The target was a NifU family protein from an actinomycetota bacterium, and its sequence, possibly one domain of a longer protein, was: MTPEPSPTGLDAGLDAVRVFLGPDGADVTPTGWDPASGRLALRLELAGAECPECVIPQPMLGELMLGAIAEHAPEVQGVDLDDPRETDPAFTGH
The binder was a nanobody, numbered sequentially along the chain as shown, and its starting sequence was: QVQLVESGGGLVQAEGSLRLSCLVSGDVSNEYLMGWYRQAPGKQREFVARIYSDGRTEYADSVRGRFTISKDNSKKTLYLQMGSLQPEDTAVYYCRLYASGTYWGQGTQVTVSS

Computed backbone of the complex, before any changes:
């Protein structure tokens, strides 16, 4: 099976997102792309982050990601972010 | 380019007060929020307070009611008013700006003696 082509400019967009994430040791991984809807699925990677709460909180992070990515890949209309701080019990407070 | 310079740290007795300042220099595009974080020796850096561009504020439970974050946009300065200080508040305090880029200050030491 041939993988679905990613948007042109996605790598540049992800690099722009990494400007916000890298100083905290966080990263982003694309996990899916639906060209029909323009939805890009991303996962926030926190394994390298010593202070996960230092990473930009939701919903602002998702909004910044979309803005940065759409500047380089205009076909991206929305971002679905898998943020472990909201979904993984290991990141629930105290 | 963009720089954050903290000031106002020092040595203070328990139950005392301090006000930290963070001056933002340079041209900031698309500011979203600013905040204060702290790191005590041997511990991970932790969230203290943040203020959003629309003026909303959030605080860590450990400082709620004792600390107040504020911002003077005309002076490009973020403040942290710290009251009822306890030895557990001893740490290096860092200013942070989330904008088109993200920036940290160099930190200012706060030491609370008993």
């Amino acid at each position: 099976m041939t993988p679905e082509p990613s948007p042109t400019g996605l790598d540049a967009g992800l690099d722009a997102v990494r400007v916000f994430l890298g100083p905290d040791g966080a990263d982003v991984t694309p996990t899916g792309w639906d060209p029909a809807s323009g939805r890009l699925a991303l996962r926030l990677e926190l394994a390298g982050a010593e202070c996960p709460e230092c990473v930009i909180p939701q919903p602002m992070l998702g909004e910044l990601m979309l803005g940065a990515i759409a500047e380089h890949a205009p076909e991206v209309q929305g971002v679905d972010l898998d943020d472990p701080r909201e979904t993984d019990p290991a990141f629930t407070g105290h | 380019q963009v720089q954050l310079v903290e000031s106002g740290g020092g040595l203070v007795q328990a139950e005392g007060s301090l006000r930290l300042s963070c001056l933002v220099s340079g041209d900031v595009s698309n500011e979203y929020l600013m905040g204060w974080y702290r790191q005590a020796p041997g511990k991970q850096r932790e969230f203290v307070a943040r203020i959003y561009s629309d003026g909303r504020t959030e605080y860590a439970d450990s400082v709620r009611g004792r600390f107040t974050i504020s911002k003077d946009n005309s002076k490009k300065t973020l403040y942290l008013q710290m009251g009822s200080l306890q030895p557990e508040d001893t740490a290096v305090y860092y200013c942070r700006l989330y904008a088109s880029g993200t920036y940290w200050g160099q930190g200012t030491q706060v030491t609370v003696s008993s």
The structures and outcomes described here were all computed, not measured, so every statement about binding is a prediction drawn from modelled complexes.

The first variant, S100M + T102W, changed two CDR3 residues of the starting design, which served as the first running best. It scored below the running best, which was therefore kept. In the starting design, Thr102 lay against the target's Phe20, while Ser100 only grazed the same residue. Neither replacement could be placed reliably in the model, so their contacts cannot be read. Methionine and tryptophan are both much larger than the residues they replaced, and crowding near Phe20 is a plausible, though unproven, reason for the loss.

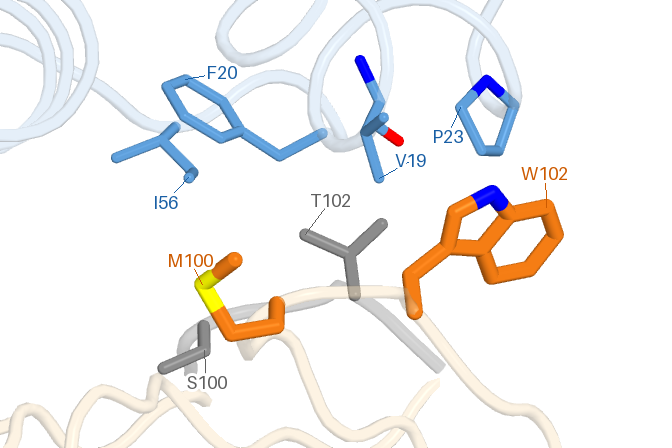
Close-up of S100M + T102W, with the old side chains in gray, the new ones in orange and the target's Val19, Phe20, Pro23 and Ile56 in blue. In every panel, a dashed line is a polar contact in that particular model; the discussion ignores those that don't recur across predictions.

The next variant, Y32L + Y98I, replaced one tyrosine in CDR1 and another in CDR3. It was a better predicted binder than the running best, and both mutations were carried forward. Tyr32 had rested on the target's Met60 and Leu64; Leu32 kept only the Met60 contact. Tyr98 had made a side-chain hydrogen bond to the backbone of Cys54 and had packed against Ile56; Ile98 kept the packing but not the hydrogen bond. The gain therefore came despite fewer listed contacts. Aliphatic side chains may simply suit the nonpolar surface of Met60 and Ile56, but the two mutations were not separated.

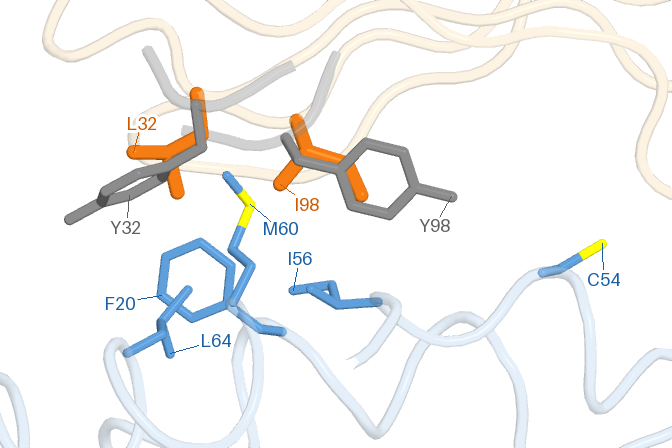
Close-up of Y32L + Y98I with the target's Phe20, Cys54, Ile56, Met60 and Leu64.

R96K + S100N followed, again in CDR3. It was predicted to bind about as well as the running best, which stayed as it was. Arg96 had formed a salt bridge with the target's Asp24 and a hydrogen bond to the backbone of Cys54, and Lys96 preserved both, as might be expected of a residue with the same positive charge. Asn100, like Ser100, touched the target only lightly, at Val19 and Phe20. Elsewhere, Thr102 gained a hydrogen bond to the backbone of Phe20 and packing on Pro23, and Trp104 gained a hydrogen bond to Asp24. These additions brought no predicted advantage.

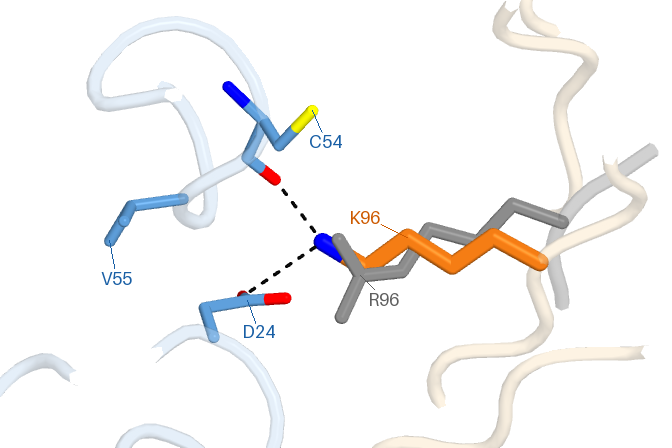
Close-up of R96K with the target's Asp24, Cys54 and Val55.

T57I + T102A paired a CDR2 mutation with one in CDR3. It was predicted to impair binding, and neither mutation was kept. Residue 57 made no lasting contact with the target as either threonine or isoleucine. At position 102, threonine had packed against the target's Phe20, whereas alanine merely brushed it. The smaller side chain probably gave up some nonpolar contact there, although a contribution from T57I cannot be excluded.

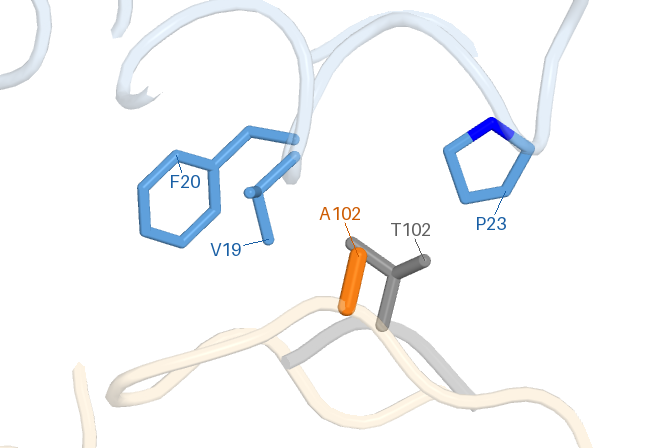
Close-up of T102A with the target's Val19, Phe20 and Pro23.

E31M + R96K changed one residue in CDR1 and one in CDR3. It scored far above the running best and replaced it, so Met31 and Lys96 were both carried forward. Lys96 again reproduced arginine's salt bridge with Asp24 and hydrogen bond to the backbone of Cys54. Thr102 and Trp104 made the same additional contacts with Phe20, Pro23 and Asp24 that had accompanied R96K + S100N, a variant that brought no gain. Leu32 lost its firm packing on Met60. Residue 31 had no lasting contact with the target before or after the change, so the contacts do not explain the size of the improvement.

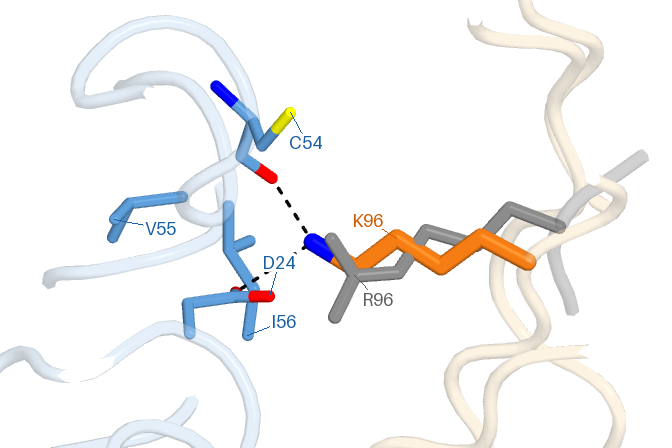
Close-up of R96K with the target's Asp24, Cys54, Val55 and Ile56.

R50T + T102M altered CDR2 and CDR3. It was a far poorer predicted binder, and the running best was retained. Arg50 had lain against the target's Pro57; Thr50 contacted Met60 instead. Met102 kept the packing on Phe20 and Pro23 and reached Asp24, but lost threonine's hydrogen bond to the backbone of Phe20. The whole pose shifted: Leu33 left Pro57, Phe47 moved onto it, Arg56 formed a salt bridge with Glu63, and Glu58 packed on Met60. Threonine is shorter than arginine and uncharged, so it may have been unable to hold the original arrangement.

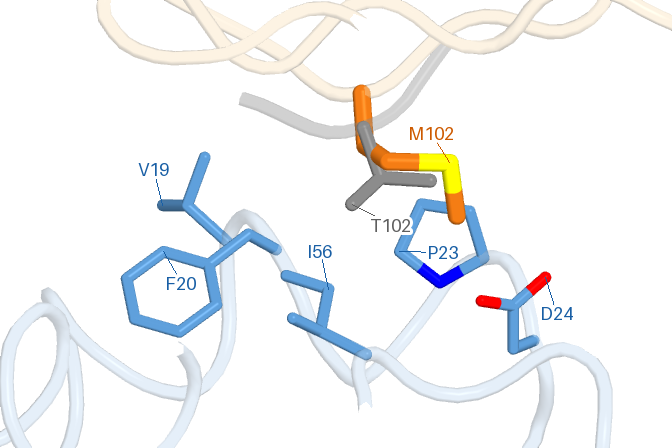
Close-up of T102M with the target's Val19, Phe20, Pro23, Asp24 and Ile56.

R50Y + T102V addressed the same two positions. It, too, scored far below the running best and was not adopted. Tyr50 touched more of the target than Arg50 had, packing on Ile56, Pro57 and Met60. Val102 still packed on Phe20 and Pro23, without threonine's hydrogen bond. Around them, Leu32 gained contact with Leu64, Tyr37 gained a hydrogen bond to the backbone of Cys54, and Phe47 moved onto Pro57. In exchange, Leu33 lost Pro57 and Gln44 lost its hydrogen bond to the backbone of Glu50. The bulky aromatic ring at position 50 may have displaced these neighbors.

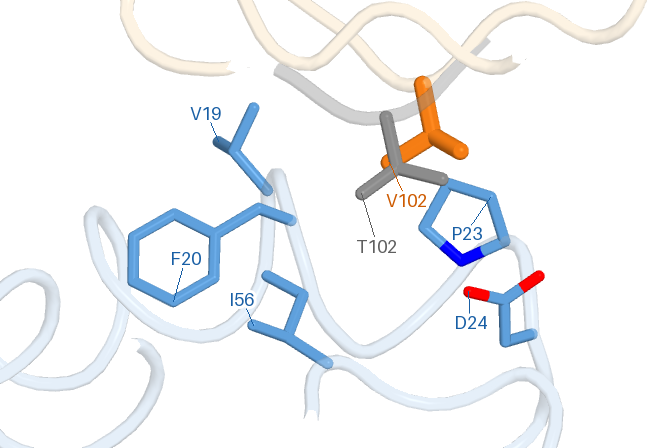
Close-up of T102V with the target's Val19, Phe20, Pro23, Asp24 and Ile56.

Y52P + S100K combined a CDR2 mutation with one in CDR3. It was predicted to impair binding severely, so the running best did not change. Tyr52 had packed against the target's Met60, and Pro52 only skimmed it. Position 100 made the same light contact with Val19 and Phe20 as serine or lysine. The loss of the aromatic ring over Met60 is the clearest difference and a likely contributor, though the lysine was not tested alone.

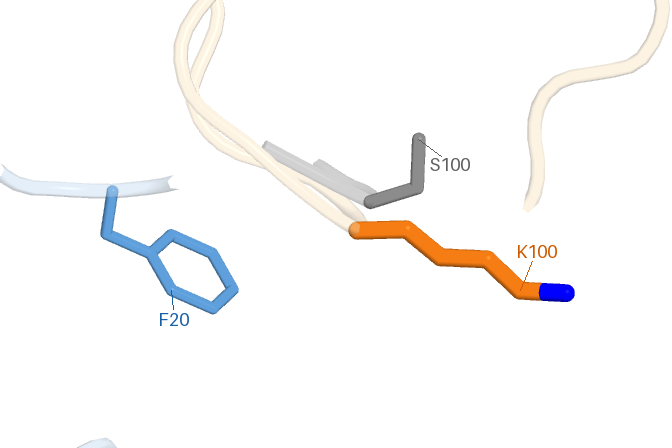
Close-up of S100K with the target's Phe20.

K96T + I98V changed two CDR3 residues carried in the running best. It was a far poorer predicted binder, and Lys96 and Ile98 were both retained. Lys96 had supplied the salt bridge with the target's Asp24 and a hydrogen bond to the backbone of Cys54, while Ile98 had packed on Phe20 and Ile56. Neither new side chain could be positioned with confidence. Threonine carries no charge and cannot form the salt bridge, which probably accounts for part of the loss; the effect of valine remains unresolved.

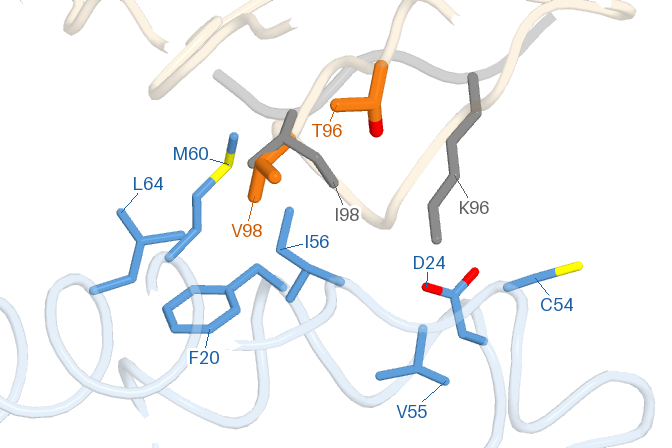
Close-up of K96T + I98V with the target's Phe20, Asp24, Cys54, Val55, Ile56, Met60 and Leu64.

R50K + Y52F made two chemically conservative changes in CDR2. It nevertheless scored far below the running best, which was kept. Lys50 retained the positive charge of Arg50 but only grazed the target's Pro57, where arginine had packed. Phe52 still packed on Met60, as tyrosine had, but lacked the hydroxyl group. The weaker contact at Pro57 may have contributed, yet it seems a small change for so large a predicted loss.

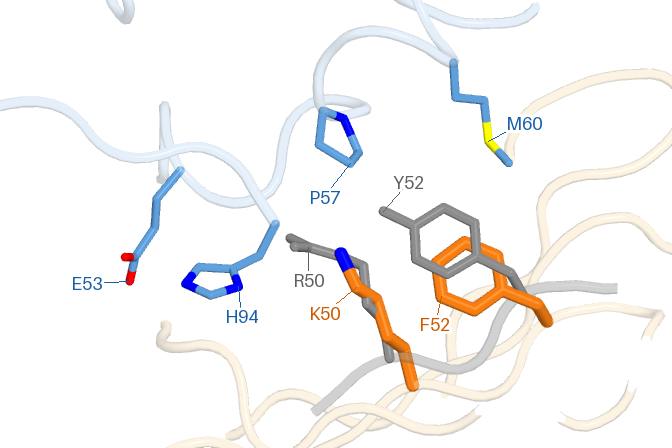
Close-up of R50K + Y52F with the target's Glu53, Pro57, Met60 and His94.

L32I + L33H changed adjacent residues in CDR1. It was predicted to impair binding by a large margin, and both leucines stayed. Leu32 had touched the target's Met60 and Leu64 only lightly, while Ile32 packed on Met60. Leu33 had packed on both Pro57 and Met60; His33 kept only Met60. Histidine is more polar than leucine, so it was probably less suited to this nonpolar surface.

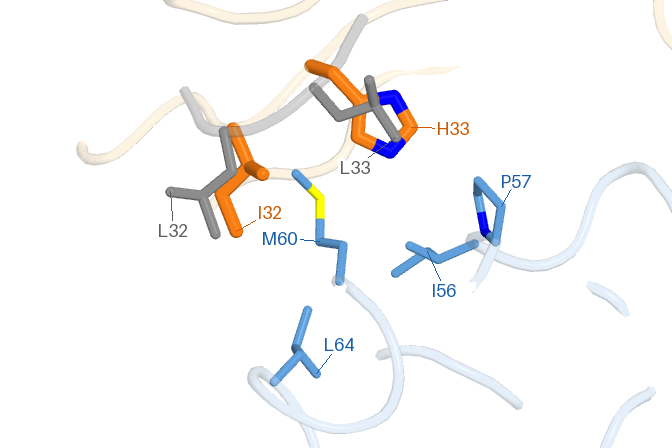
Close-up of L32I + L33H with the target's Ile56, Pro57, Met60 and Leu64.

S100N + T102A brought together two CDR3 mutations that had each appeared before with other partners. It was a better predicted binder than the running best, and both were carried forward. Asn100 grazed the target's Val19 and Phe20 just as Ser100 had. Ala102 lost threonine's hydrogen bond to the backbone of Phe20 but continued to pack on Phe20 and Pro23. In the earlier T102A variant, made before Met31 and Lys96 were present, alanine had barely reached Phe20. The retained nonpolar contact may explain the different result, but the share owed to S100N is unknown.

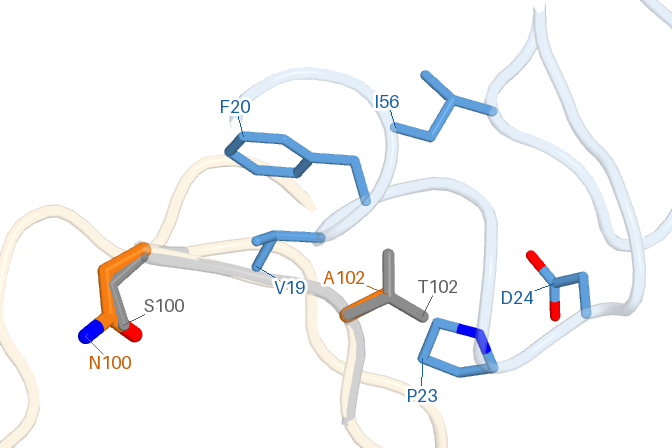
Close-up of S100N + T102A with the target's Val19, Phe20, Pro23, Asp24 and Ile56.

L33W + E58T changed CDR1 and CDR2. It scored far below the running best and was set aside. Leu33 had packed on the target's Pro57 and Met60, whereas Trp33 packed on Ile56 and Met60. Residue 58 made no lasting contact in either form. Phe47 lost its packing on Glu53, and Trp104 lost its packing on Pro23. Tryptophan is much larger than leucine and may have disturbed the surrounding fit.

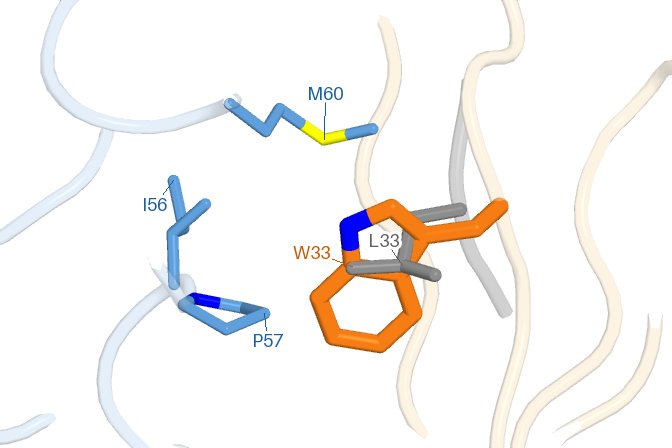
Close-up of L33W with the target's Ile56, Pro57 and Met60.

L33G + R50I also combined CDR1 and CDR2 mutations. It was a far poorer predicted binder, so Leu33 and Arg50 remained. Gly33 made no lasting contact with the target, and Ile50 only brushed Ile56 and Pro57. Leu32 gained packing on Phe20 and Leu64, and Tyr37 a hydrogen bond to the backbone of Cys54. However, Phe47 lost both its backbone hydrogen bond to Glu53 and its packing there, and Trp104 lost Pro23. Glycine has no side chain to replace leucine's nonpolar contact, a probable part of the cause.

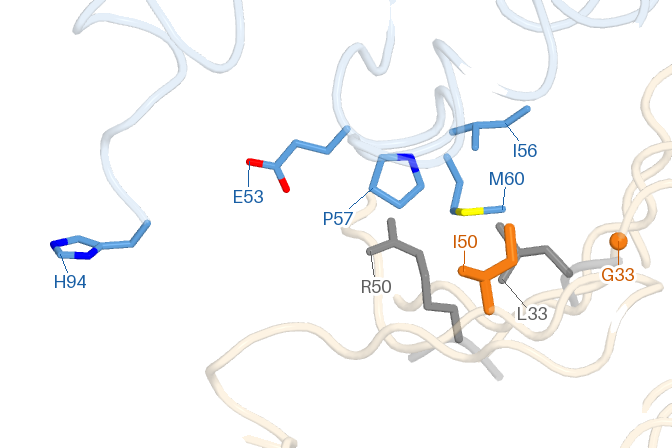
Close-up of L33G + R50I with the target's Glu53, Ile56, Pro57, Met60 and His94.

E58S + A102V changed one residue in CDR2 and one in CDR3. It was predicted to impair binding strongly, and the running best stood. Residue 58 made no lasting contact with the target before or after. Val102 packed on the target's Phe20 and Pro23, as Ala102 had, but Trp104 lost its contact with Pro23. Valine is bulkier than alanine and may have fitted less well, although the contacts alone do not account for so large a drop.

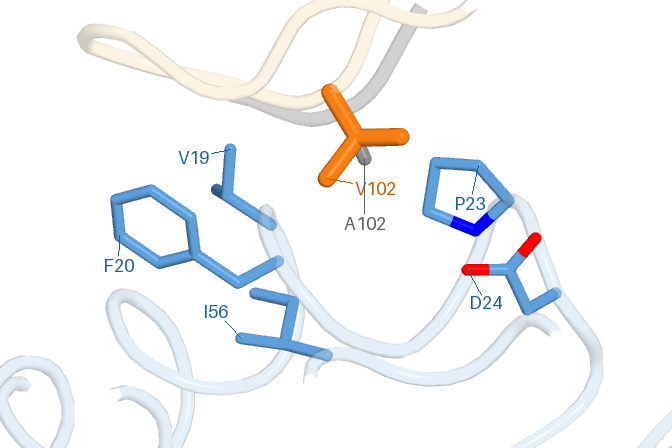
Close-up of A102V with the target's Val19, Phe20, Pro23, Asp24 and Ile56.

Y52H + E58D altered two CDR2 residues. It scored below the running best, and neither mutation was adopted. His52 only grazed the target's Met60, on which Tyr52 had packed. Asp58 preserved the negative charge of Glu58 and, like it, made no lasting contact. Histidine's smaller, more polar ring was probably a poorer partner for Met60.

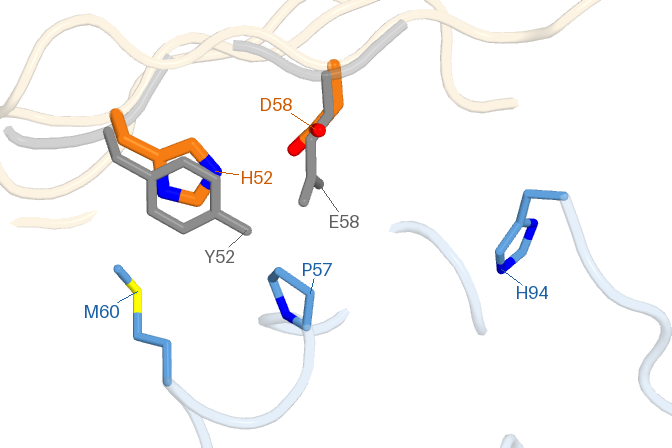
Close-up of Y52H + E58D with the target's Pro57, Met60 and His94.

Y52W + E58V returned to the same pair of positions. It was a far poorer predicted binder than the running best, which was again retained. Trp52 packed on both Pro57 and Met60 of the target, a broader contact than tyrosine's. Residue 58 still had no lasting contact, and the binder's Glu46 no longer sat close to the like-charged Glu53. Both changes might have been expected to help, so the contacts do not explain the result.

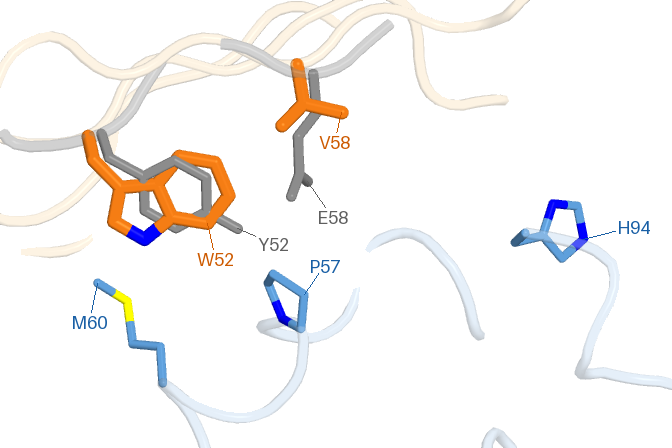
Close-up of Y52W + E58V with the target's Pro57, Met60 and His94.

The overall best was therefore the S100N + T102A variant, which carried E31M, Y32L, R96K, Y98I, S100N and T102A relative to the starting design and was predicted to bind far better than it. Its sequence was: QVQLVESGGGLVQAEGSLRLSCLVSGDVSNMLLMGWYRQAPGKQREFVARIYSDGRTEYADSVRGRFTISKDNSKKTLYLQMGSLQPEDTAVYYCKLIANGAYWGQGTQVTVSS

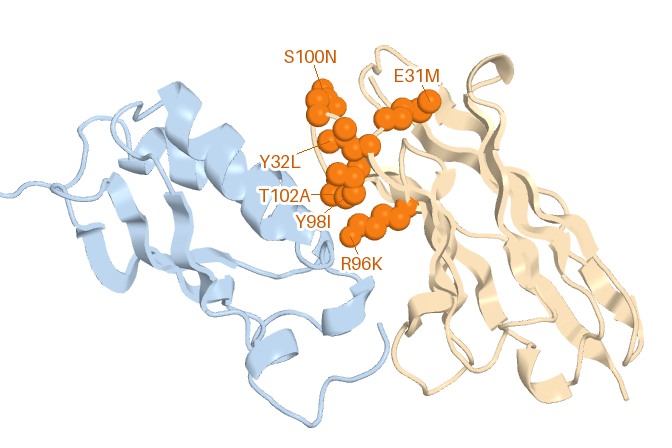
The whole final complex, with the target in pale blue, the binder in pale orange and the side chains that differ from the starting design as orange spheres.

Taken together, the predictions favored a binder that set nonpolar side chains against the target's Phe20, Pro23, Ile56, Pro57 and Met60, with a positive charge facing Asp24. At position 96, arginine and lysine both made the salt bridge, whereas the variant with threonine lost heavily. Leucine was favored at position 33, where histidine, tryptophan and glycine all appeared in losing variants. Tyrosine was favored at position 52 over proline, phenylalanine, histidine and tryptophan, and arginine at position 50 over threonine, tyrosine, lysine and isoleucine. Isoleucine at position 98 and a small residue at position 102 also belonged to the best design; alanine at 102 succeeded only in the later background, and bulkier methionine, tryptophan and valine never did. Framework residues Tyr37, Gln44, Arg45, Phe47 and Trp104 completed the modelled contact around Glu50 to Cys54, and are best left intact.

The predictions also advised against judging a mutation by its contact alone. Larger side chains at positions 50 and 52 touched more of the target in variants that scored far lower, while E31M arrived with a large gain without touching it at all. Glu58 made no lasting contact either, yet every variant that replaced it lost, always alongside another mutation. Because mutations were tested in pairs, these preferences remain provisional, and single changes would be needed to confirm them.